# Designing a Minibinder Against 7,8-Dihydroneopterin Aldolase

The target is 7,8-dihydroneopterin aldolase from *Moraxella lincolnii*, and the binder is a minibinder of 80 residues.

Target sequence: MLYPTEEDVIIIDGLRVDAIIGIDDWERVMTQAIIIDMALFTDVTDVAQTQDLSQGVNYKAVCEQVSKWVQDKKFELLETLVEYVSRQLLDNWPISKVSIRAVKPNAITLADAVGVQITRKPSA

Starting binder sequence: MKKLIKKFLKLAKKYLPDDKEMKKLKKLYKTKKFEKAFEETKDGQDFAVRRFGSEENEELVKENLKGLSKFFIKKIEEAN

Every structure here, and every statement about binding, comes from computer prediction; nothing was measured in a laboratory.

## Trial 1: E55P

The first swap replaced E55, in a loop of the binder, with proline. In the starting design, which served as the first reference, E55 formed a salt bridge with the target's R16. Binding after E55P was predicted to be weaker. The model could not place P55 reliably, so its contacts are unknown. A likely reason is charge: proline has none, so it cannot pair with the positive R16. The reference kept E55.

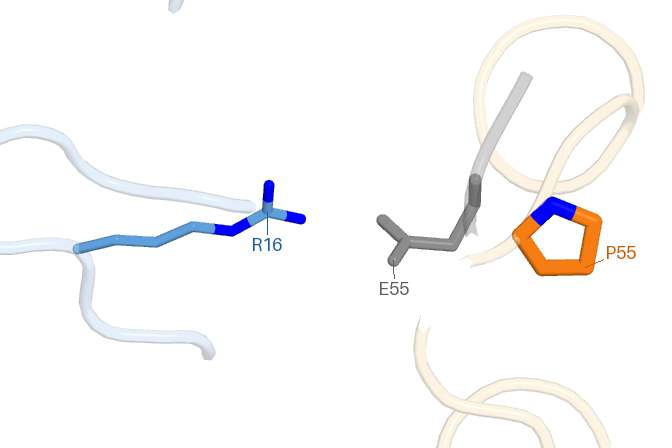
Close-up of E55P, with the old side chain in gray, the new one in orange and the target's R16 in blue. Here and below, any dashes link polar atoms that lie close in one sampled model; the description keeps to bonds found in a majority of the models.

## Trial 2: R51Y

R51 sits on the binder's helix 3. In the reference it formed a salt bridge with the target's D18, but it also lay close to R16, which carries the same positive charge. The swap put tyrosine there. R51Y was expected to weaken the complex with the target. No trustworthy placement came out for Y51, so any reason is tentative: a bulky aromatic ring may suit this charged, polar patch poorly. R51 stayed.

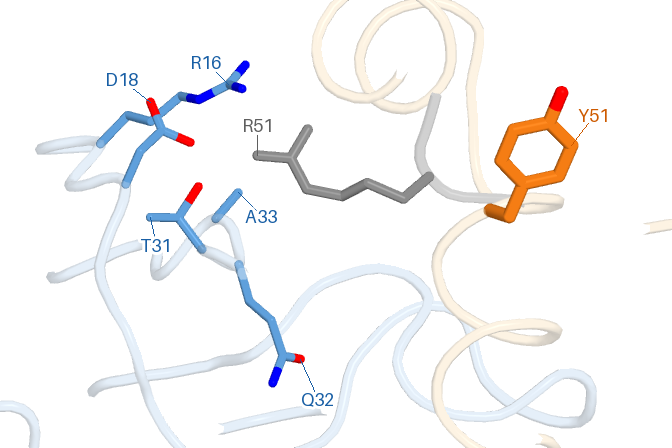
Close-up of R51Y, the variant laid onto the earlier design's pose, with the target's R16, D18, T31, Q32 and A33.

## Trial 3: L60I

L60, on the binder's helix 4, rested against the target's D18. The swap to isoleucine kept the side chain greasy and the same size, changing only its shape. Set against the reference, the L60I variant was predicted to bind about the same. I60 made only light contact with the target's R16, D18 and T31. The close similarity of the two side chains probably explains the small effect. The reference kept L60.

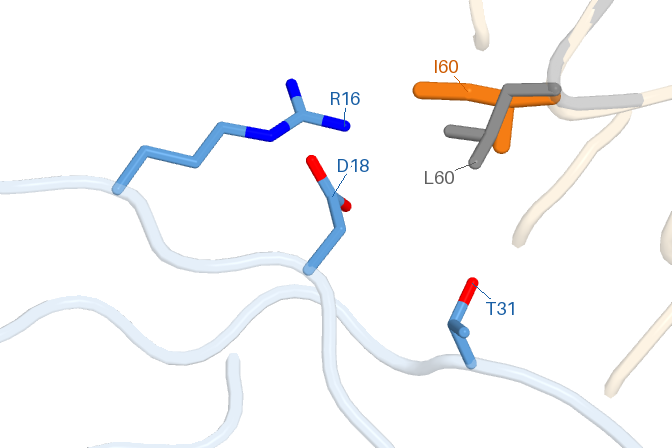
Close-up of L60I, with the target's R16, D18 and T31.

## Trial 4: F71Y

F71, also on helix 4, lay against three target residues: D25, W26 and V29. The swap to tyrosine kept the aromatic ring and added a hydroxyl group. The F71Y variant showed roughly unchanged binding in the prediction. Y71 touched the same three residues, which suggests that the ring does most of the work here and that the extra hydroxyl is tolerated. F71 remained in the reference.

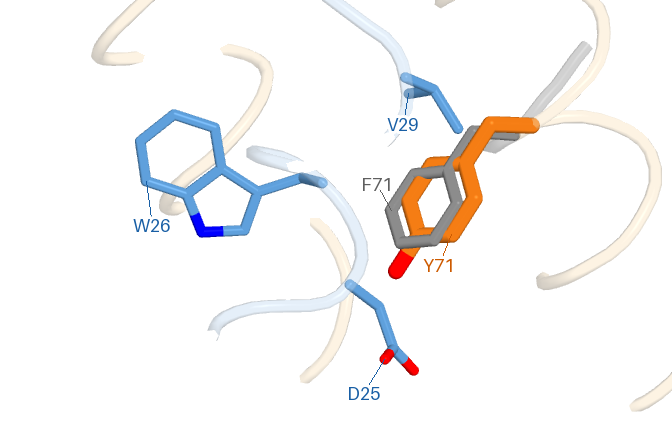
Close-up of F71Y, with the target's D25, W26 and V29.

## Trial 5: F52V

F52, on helix 3, was in contact with the target's M30. The swap to valine kept the position greasy but removed the ring and much of the bulk. The predicted binding outlook for F52V was negative. The model gave no dependable position for V52. Size offers a plausible reason: valine has less surface to lay against M30. The reference kept F52.

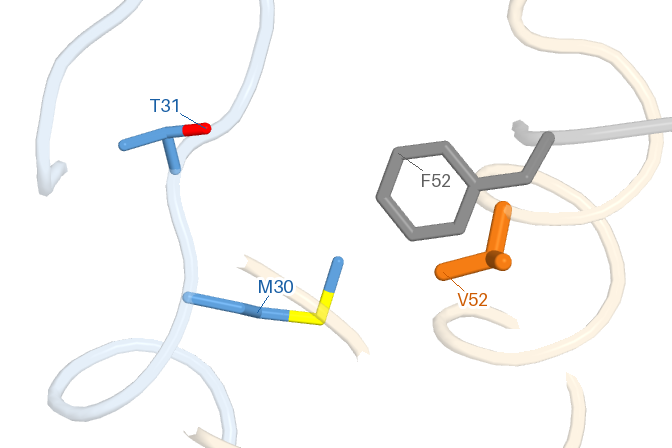
Close-up of F52V, with the target's M30 and T31.

## Trial 6: Q45M

Q45 sits on helix 3, yet it had no lasting contact with the target. The swap to methionine exchanged a polar side chain for a greasy one of similar length. Q45M was predicted to be a gain for binding. M45 made no lasting contact either, so the contacts do not explain the improvement. Any benefit may be indirect, perhaps through the binder's own packing, but that is a guess. M45 was carried forward into the reference.

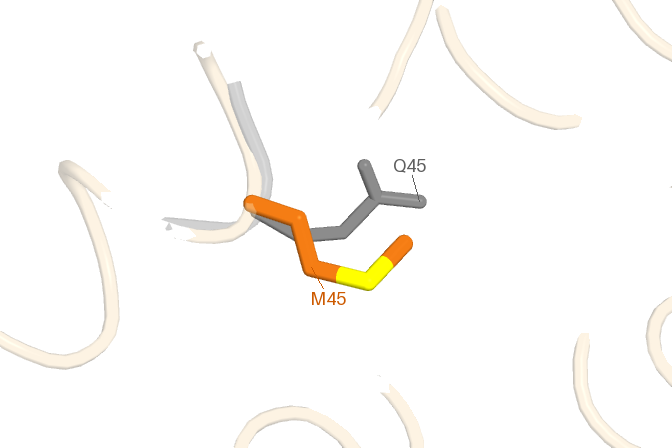
Close-up of Q45M, where no target residue is close enough to be drawn.

## Trial 7: N64K

N64, on helix 4, did two jobs in the reference. It lay against the target's M30, and it hydrogen-bonded to the target's T31, both to the backbone and to the residue's own side chain. The swap brought in lysine, which is longer and positively charged. Binding after N64K was predicted to be weaker. K64 had no reliable placement. Lysine's length and charge probably fit poorly where a short, neutral, polar side chain had sat. N64 stayed.

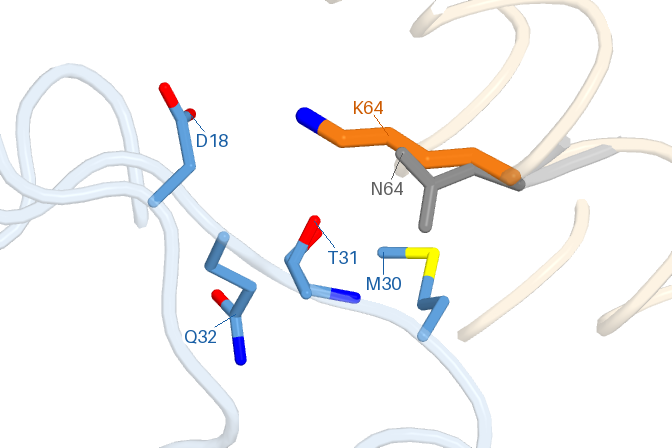
Close-up of N64K, with the target's D18, M30, T31 and Q32.

## Trial 8: L60Y

This swap returned to position 60, where the reference still had L60 against the target's D18. Tyrosine is larger than leucine, aromatic and partly polar. L60Y was expected to leave the complex with the target about as it was. Y60 kept the contact with D18, added one with T31 and hydrogen-bonded to the backbone of T31. The extra contacts brought no clear predicted benefit; together with L60I, this suggests that the position is forgiving. L60 stayed.

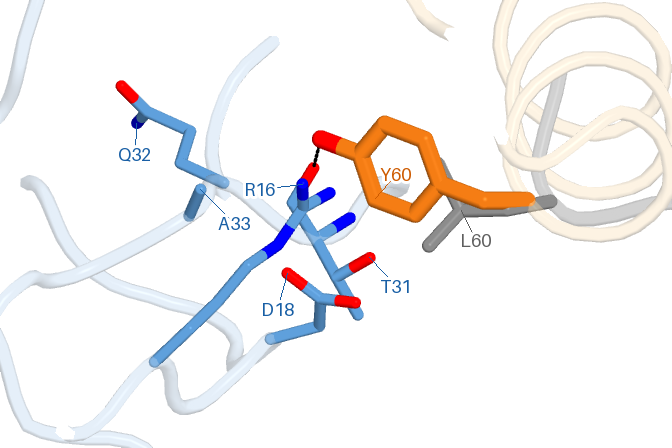
Close-up of L60Y, with the target's R16, D18, T31, Q32 and A33.

## Trial 9: P17E

P17 lies in a loop of the binder and had no steady contact with the target. The swap to glutamate replaced a rigid, neutral residue with a negatively charged one. The P17E variant and the reference were predicted to bind about equally well. E17 did not settle against the target either, and a residue away from the interface would be expected to matter little. P17 stayed.

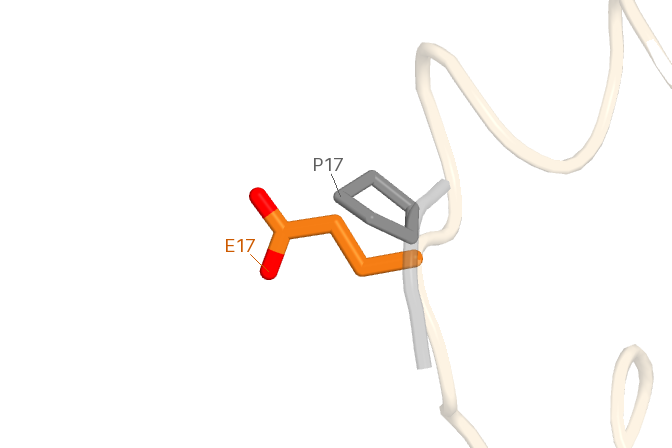
Close-up of P17E, where no target residue is close enough to be drawn.

## Trial 10: R51E

Position 51 came up again. In the reference that now carried M45, R51 was listed only as lying near the target's R16, positive beside positive. The swap to glutamate reversed the charge. The R51E variant showed better binding in the prediction. E51 rested against the target's N106. Removing the clash of charges with R16 may have helped, but Y51 removed it too and was predicted to be worse, so a polar side chain may also be needed. E51 joined the reference.

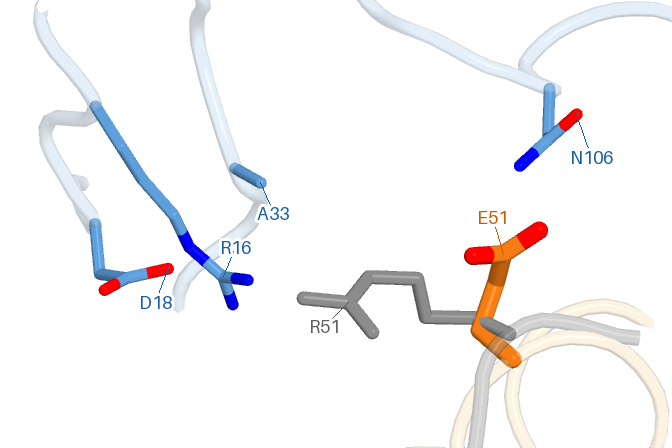
Close-up of R51E, with the target's R16, D18, A33 and N106.

## Trial 11: L68Y

L68, on helix 4, touched the target's W26 and M30. The swap to tyrosine gave a larger, aromatic side chain with a polar end. The predicted binding outlook for L68Y was positive. Y68 kept M30 but lost W26. Nearby, A48 gained contact with M30 while F52 lost its firm hold there. E51 left N106, hydrogen-bonded to the backbone of A33 and came near D18, a like charge. With gains and losses so mixed, the contacts do not settle the reason. Y68 was carried forward.

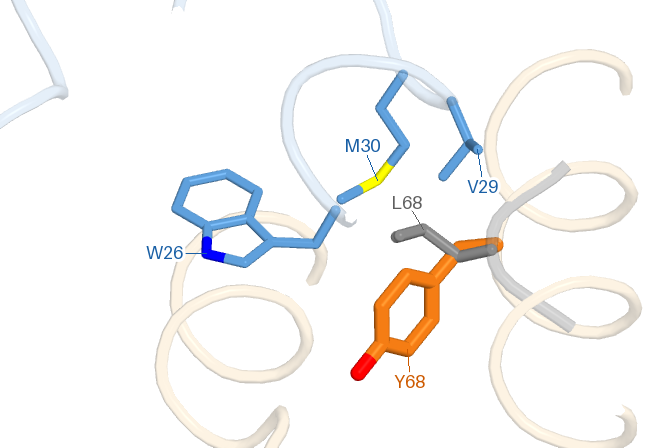
Close-up of L68Y, with the target's W26, V29 and M30.

## Trial 12: F52Y

In the updated reference, F52 only grazed the target's M30 and T31. The swap to tyrosine kept the ring and added a hydroxyl. F52Y was predicted to be a loss for binding. Y52 gained a hydrogen bond to the backbone of T31, so the listed contacts do not explain the drop. One possibility is that the added polarity suits this spot badly. F52 stayed.

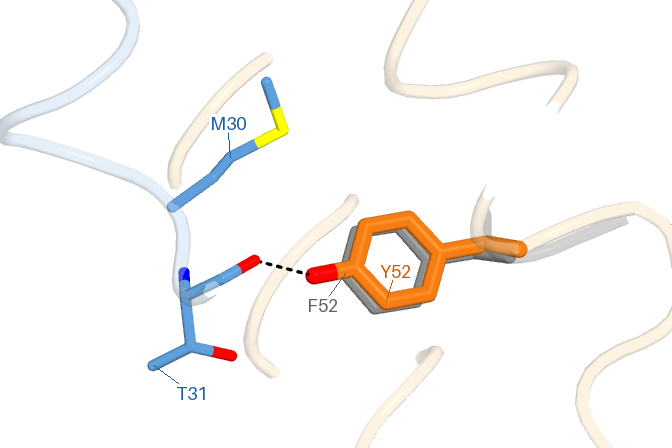
Close-up of F52Y, with the target's M30 and T31.

## Trial 13: G67N

G67, on helix 4, made slight contact with the target's V29. The swap to asparagine gave this position a polar side chain where there had been none. Binding after G67N was predicted to be stronger. N67 still made only slight contact with V29, so the interface offers no clear explanation for the improvement. N67 entered the reference, alongside M45, E51 and Y68.

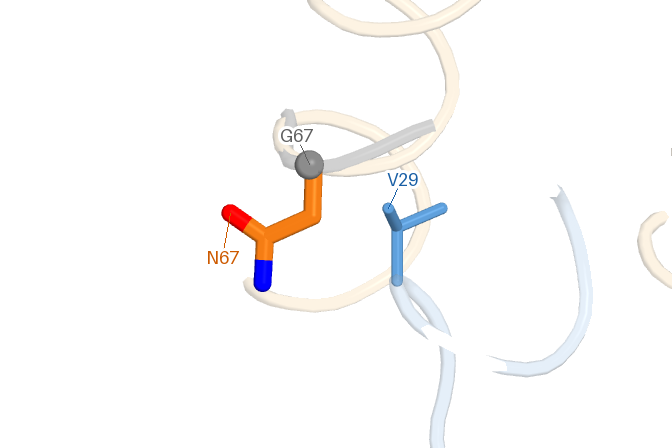
Close-up of G67N, with the target's V29.

## Trial 14: T31S

This swap was at the binder's own T31, in a loop, not the target residue of the same name. It had no steady contact with the target. Serine keeps the hydroxyl and loses one methyl group. T31S was expected to leave the complex with the target essentially unchanged. S31 made no steady contact either, and so small a change away from the interface would be expected to do little. The binder's T31 stayed.

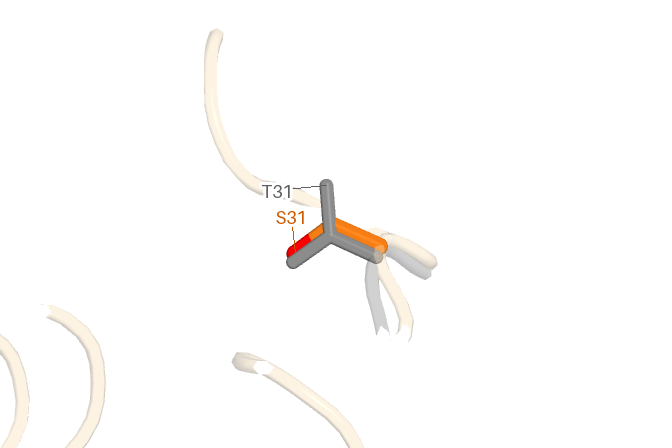
Close-up of T31S in the binder, where no target residue is close enough to be drawn.

## Trial 15: F72L

F72 is next to F71 on helix 4, but it had no lasting contact with the target. The swap to leucine removed the ring and kept the side chain greasy. Against the reference, the F72L variant was predicted to bind about the same. L72 did not reach the target steadily either. Leucine probably preserves enough of the greasy character at this position. F72 stayed.

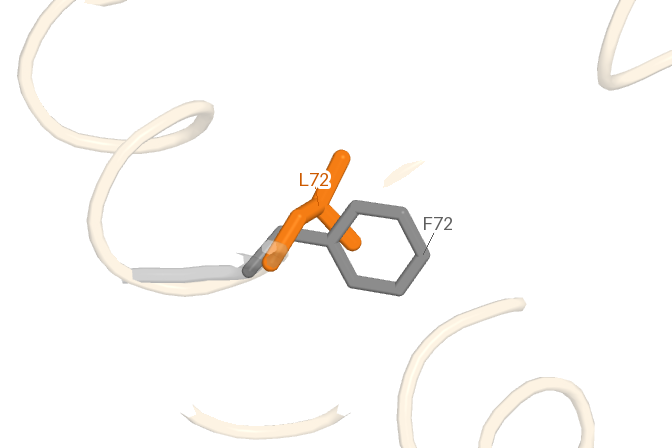
Close-up of F72L, where no target residue is close enough to be drawn.

## Trial 16: E51Q

E51 now hydrogen-bonded to the target's N106 and to the backbone of A33, while lying near D18, which is also negative. The swap to glutamine removed the charge and kept the size. The E51Q variant showed nearly unchanged binding in the prediction. Q51 kept the bond to N106 and lost the one to A33. Relief from the like charge of D18 may have offset that loss. E51 stayed.

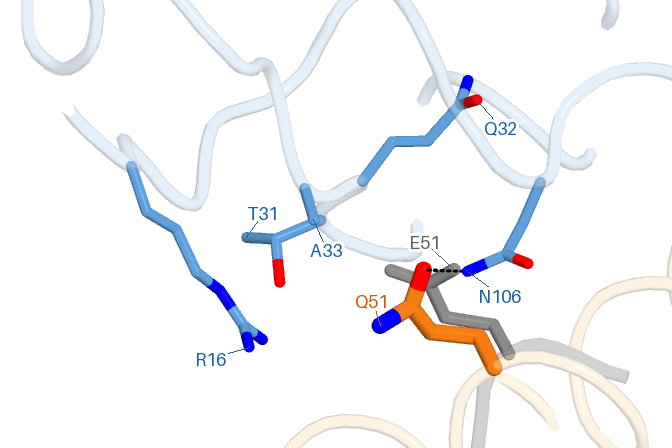
Close-up of E51Q, with the target's R16, T31, Q32, A33 and N106.

## Trial 17: D46E

D46, on helix 3, brushed against the target's T109. The swap to glutamate kept the negative charge on a longer side chain. The predicted binding outlook for D46E was neutral. E46 had no steady contact, and E51 lost both its hydrogen bond to the backbone of A33 and its closeness to D18. Since the original contact was so slight, losing it probably cost little. D46 stayed.

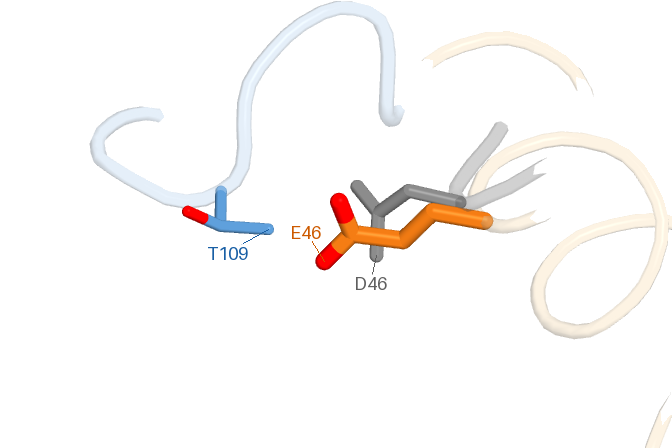
Close-up of D46E, with the target's T109.

## Trial 18: G44L

G44, on helix 3, lightly touched the target's W26 and M30. The swap to leucine put a bulky, greasy side chain where there had been none. G44L was predicted to be a large loss for binding. L44 did press against W26, and N67 gained a hydrogen bond to the backbone of V29. But D43 lost its contact with W26, and F47 lost M30 and Q32. The added bulk probably crowded out these neighbors. G44 stayed.

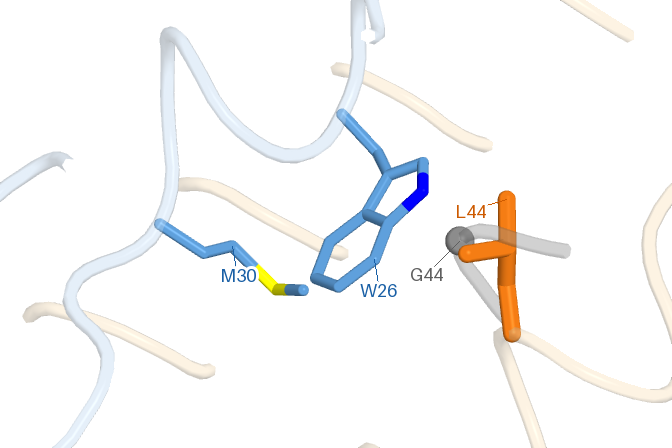
Close-up of G44L, with the target's W26 and M30.

## Trial 19: F47I

F47, on helix 3, lay against the target's W26, M30 and Q32. The swap to isoleucine kept the greasy character without the ring. Binding after F47I was predicted to be weaker. I47 held W26 and M30 but exchanged Q32 for A107. Around it, D46 hydrogen-bonded to T109, R50 touched N106 and E51 touched Q32. These gains did not rescue the prediction, perhaps because isoleucine lacks the broad aromatic surface of phenylalanine. F47 stayed.

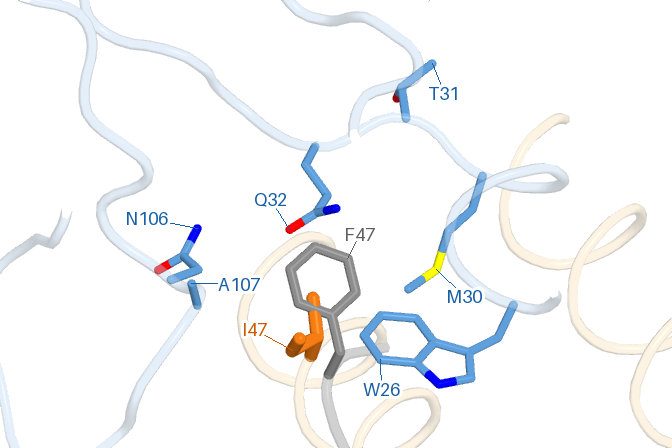
Close-up of F47I, with the target's W26, M30, T31, Q32, N106 and A107.

## The best design

The best design overall was the reference set at trial 13, carrying Q45M, R51E, L68Y and G67N. It was predicted to bind far better than the starting design, and the model placed its interface with confidence.

Final binder sequence: MKKLIKKFLKLAKKYLPDDKEMKKLKKLYKTKKFEKAFEETKDGMDFAVREFGSEENEELVKENLKNYSKFFIKKIEEAN

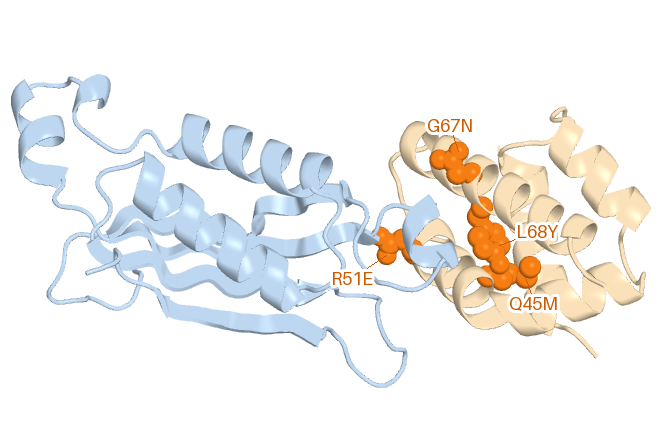
The whole final complex, with the target in pale blue, the binder in pale orange and the side chains that differ from the start shown as orange spheres.

## What this target wants from a binder

The predictions favor a greasy, largely aromatic surface facing the target's W26 and M30. Binder position 47 favors phenylalanine over isoleucine, and position 52 favors it over both valine and tyrosine. Position 71 accepts either phenylalanine or tyrosine against D25, W26 and V29. At 68, tyrosine was preferred to leucine. Position 44 should stay small: leucine there was predicted to be very costly.

Around this surface, polar partners matter. N64 suits the target's T31 and M30, and lysine was a poor replacement. Near R16, D18 and N106, position 51 favors glutamate over arginine, with glutamine about equal, so a negative charge does not seem essential; tyrosine is best avoided. E55 pairs with R16, and proline there was unfavorable, though no other replacement was tried. Position 60 is tolerant: leucine, isoleucine and tyrosine came out about level.

D43, A48, R50 and K75 also touch the target in the final model, K75 through a salt bridge with D25. None of them was varied, so their importance remains untested even in prediction.

Two of the favorable swaps, Q45M and G67N, had no clear explanation in the contacts. They are a reminder that positions at the edge of an interface, or just behind it, can be worth trying, and that a new contact does not guarantee a better prediction: F52Y gained a hydrogen bond and was still predicted to bind more weakly.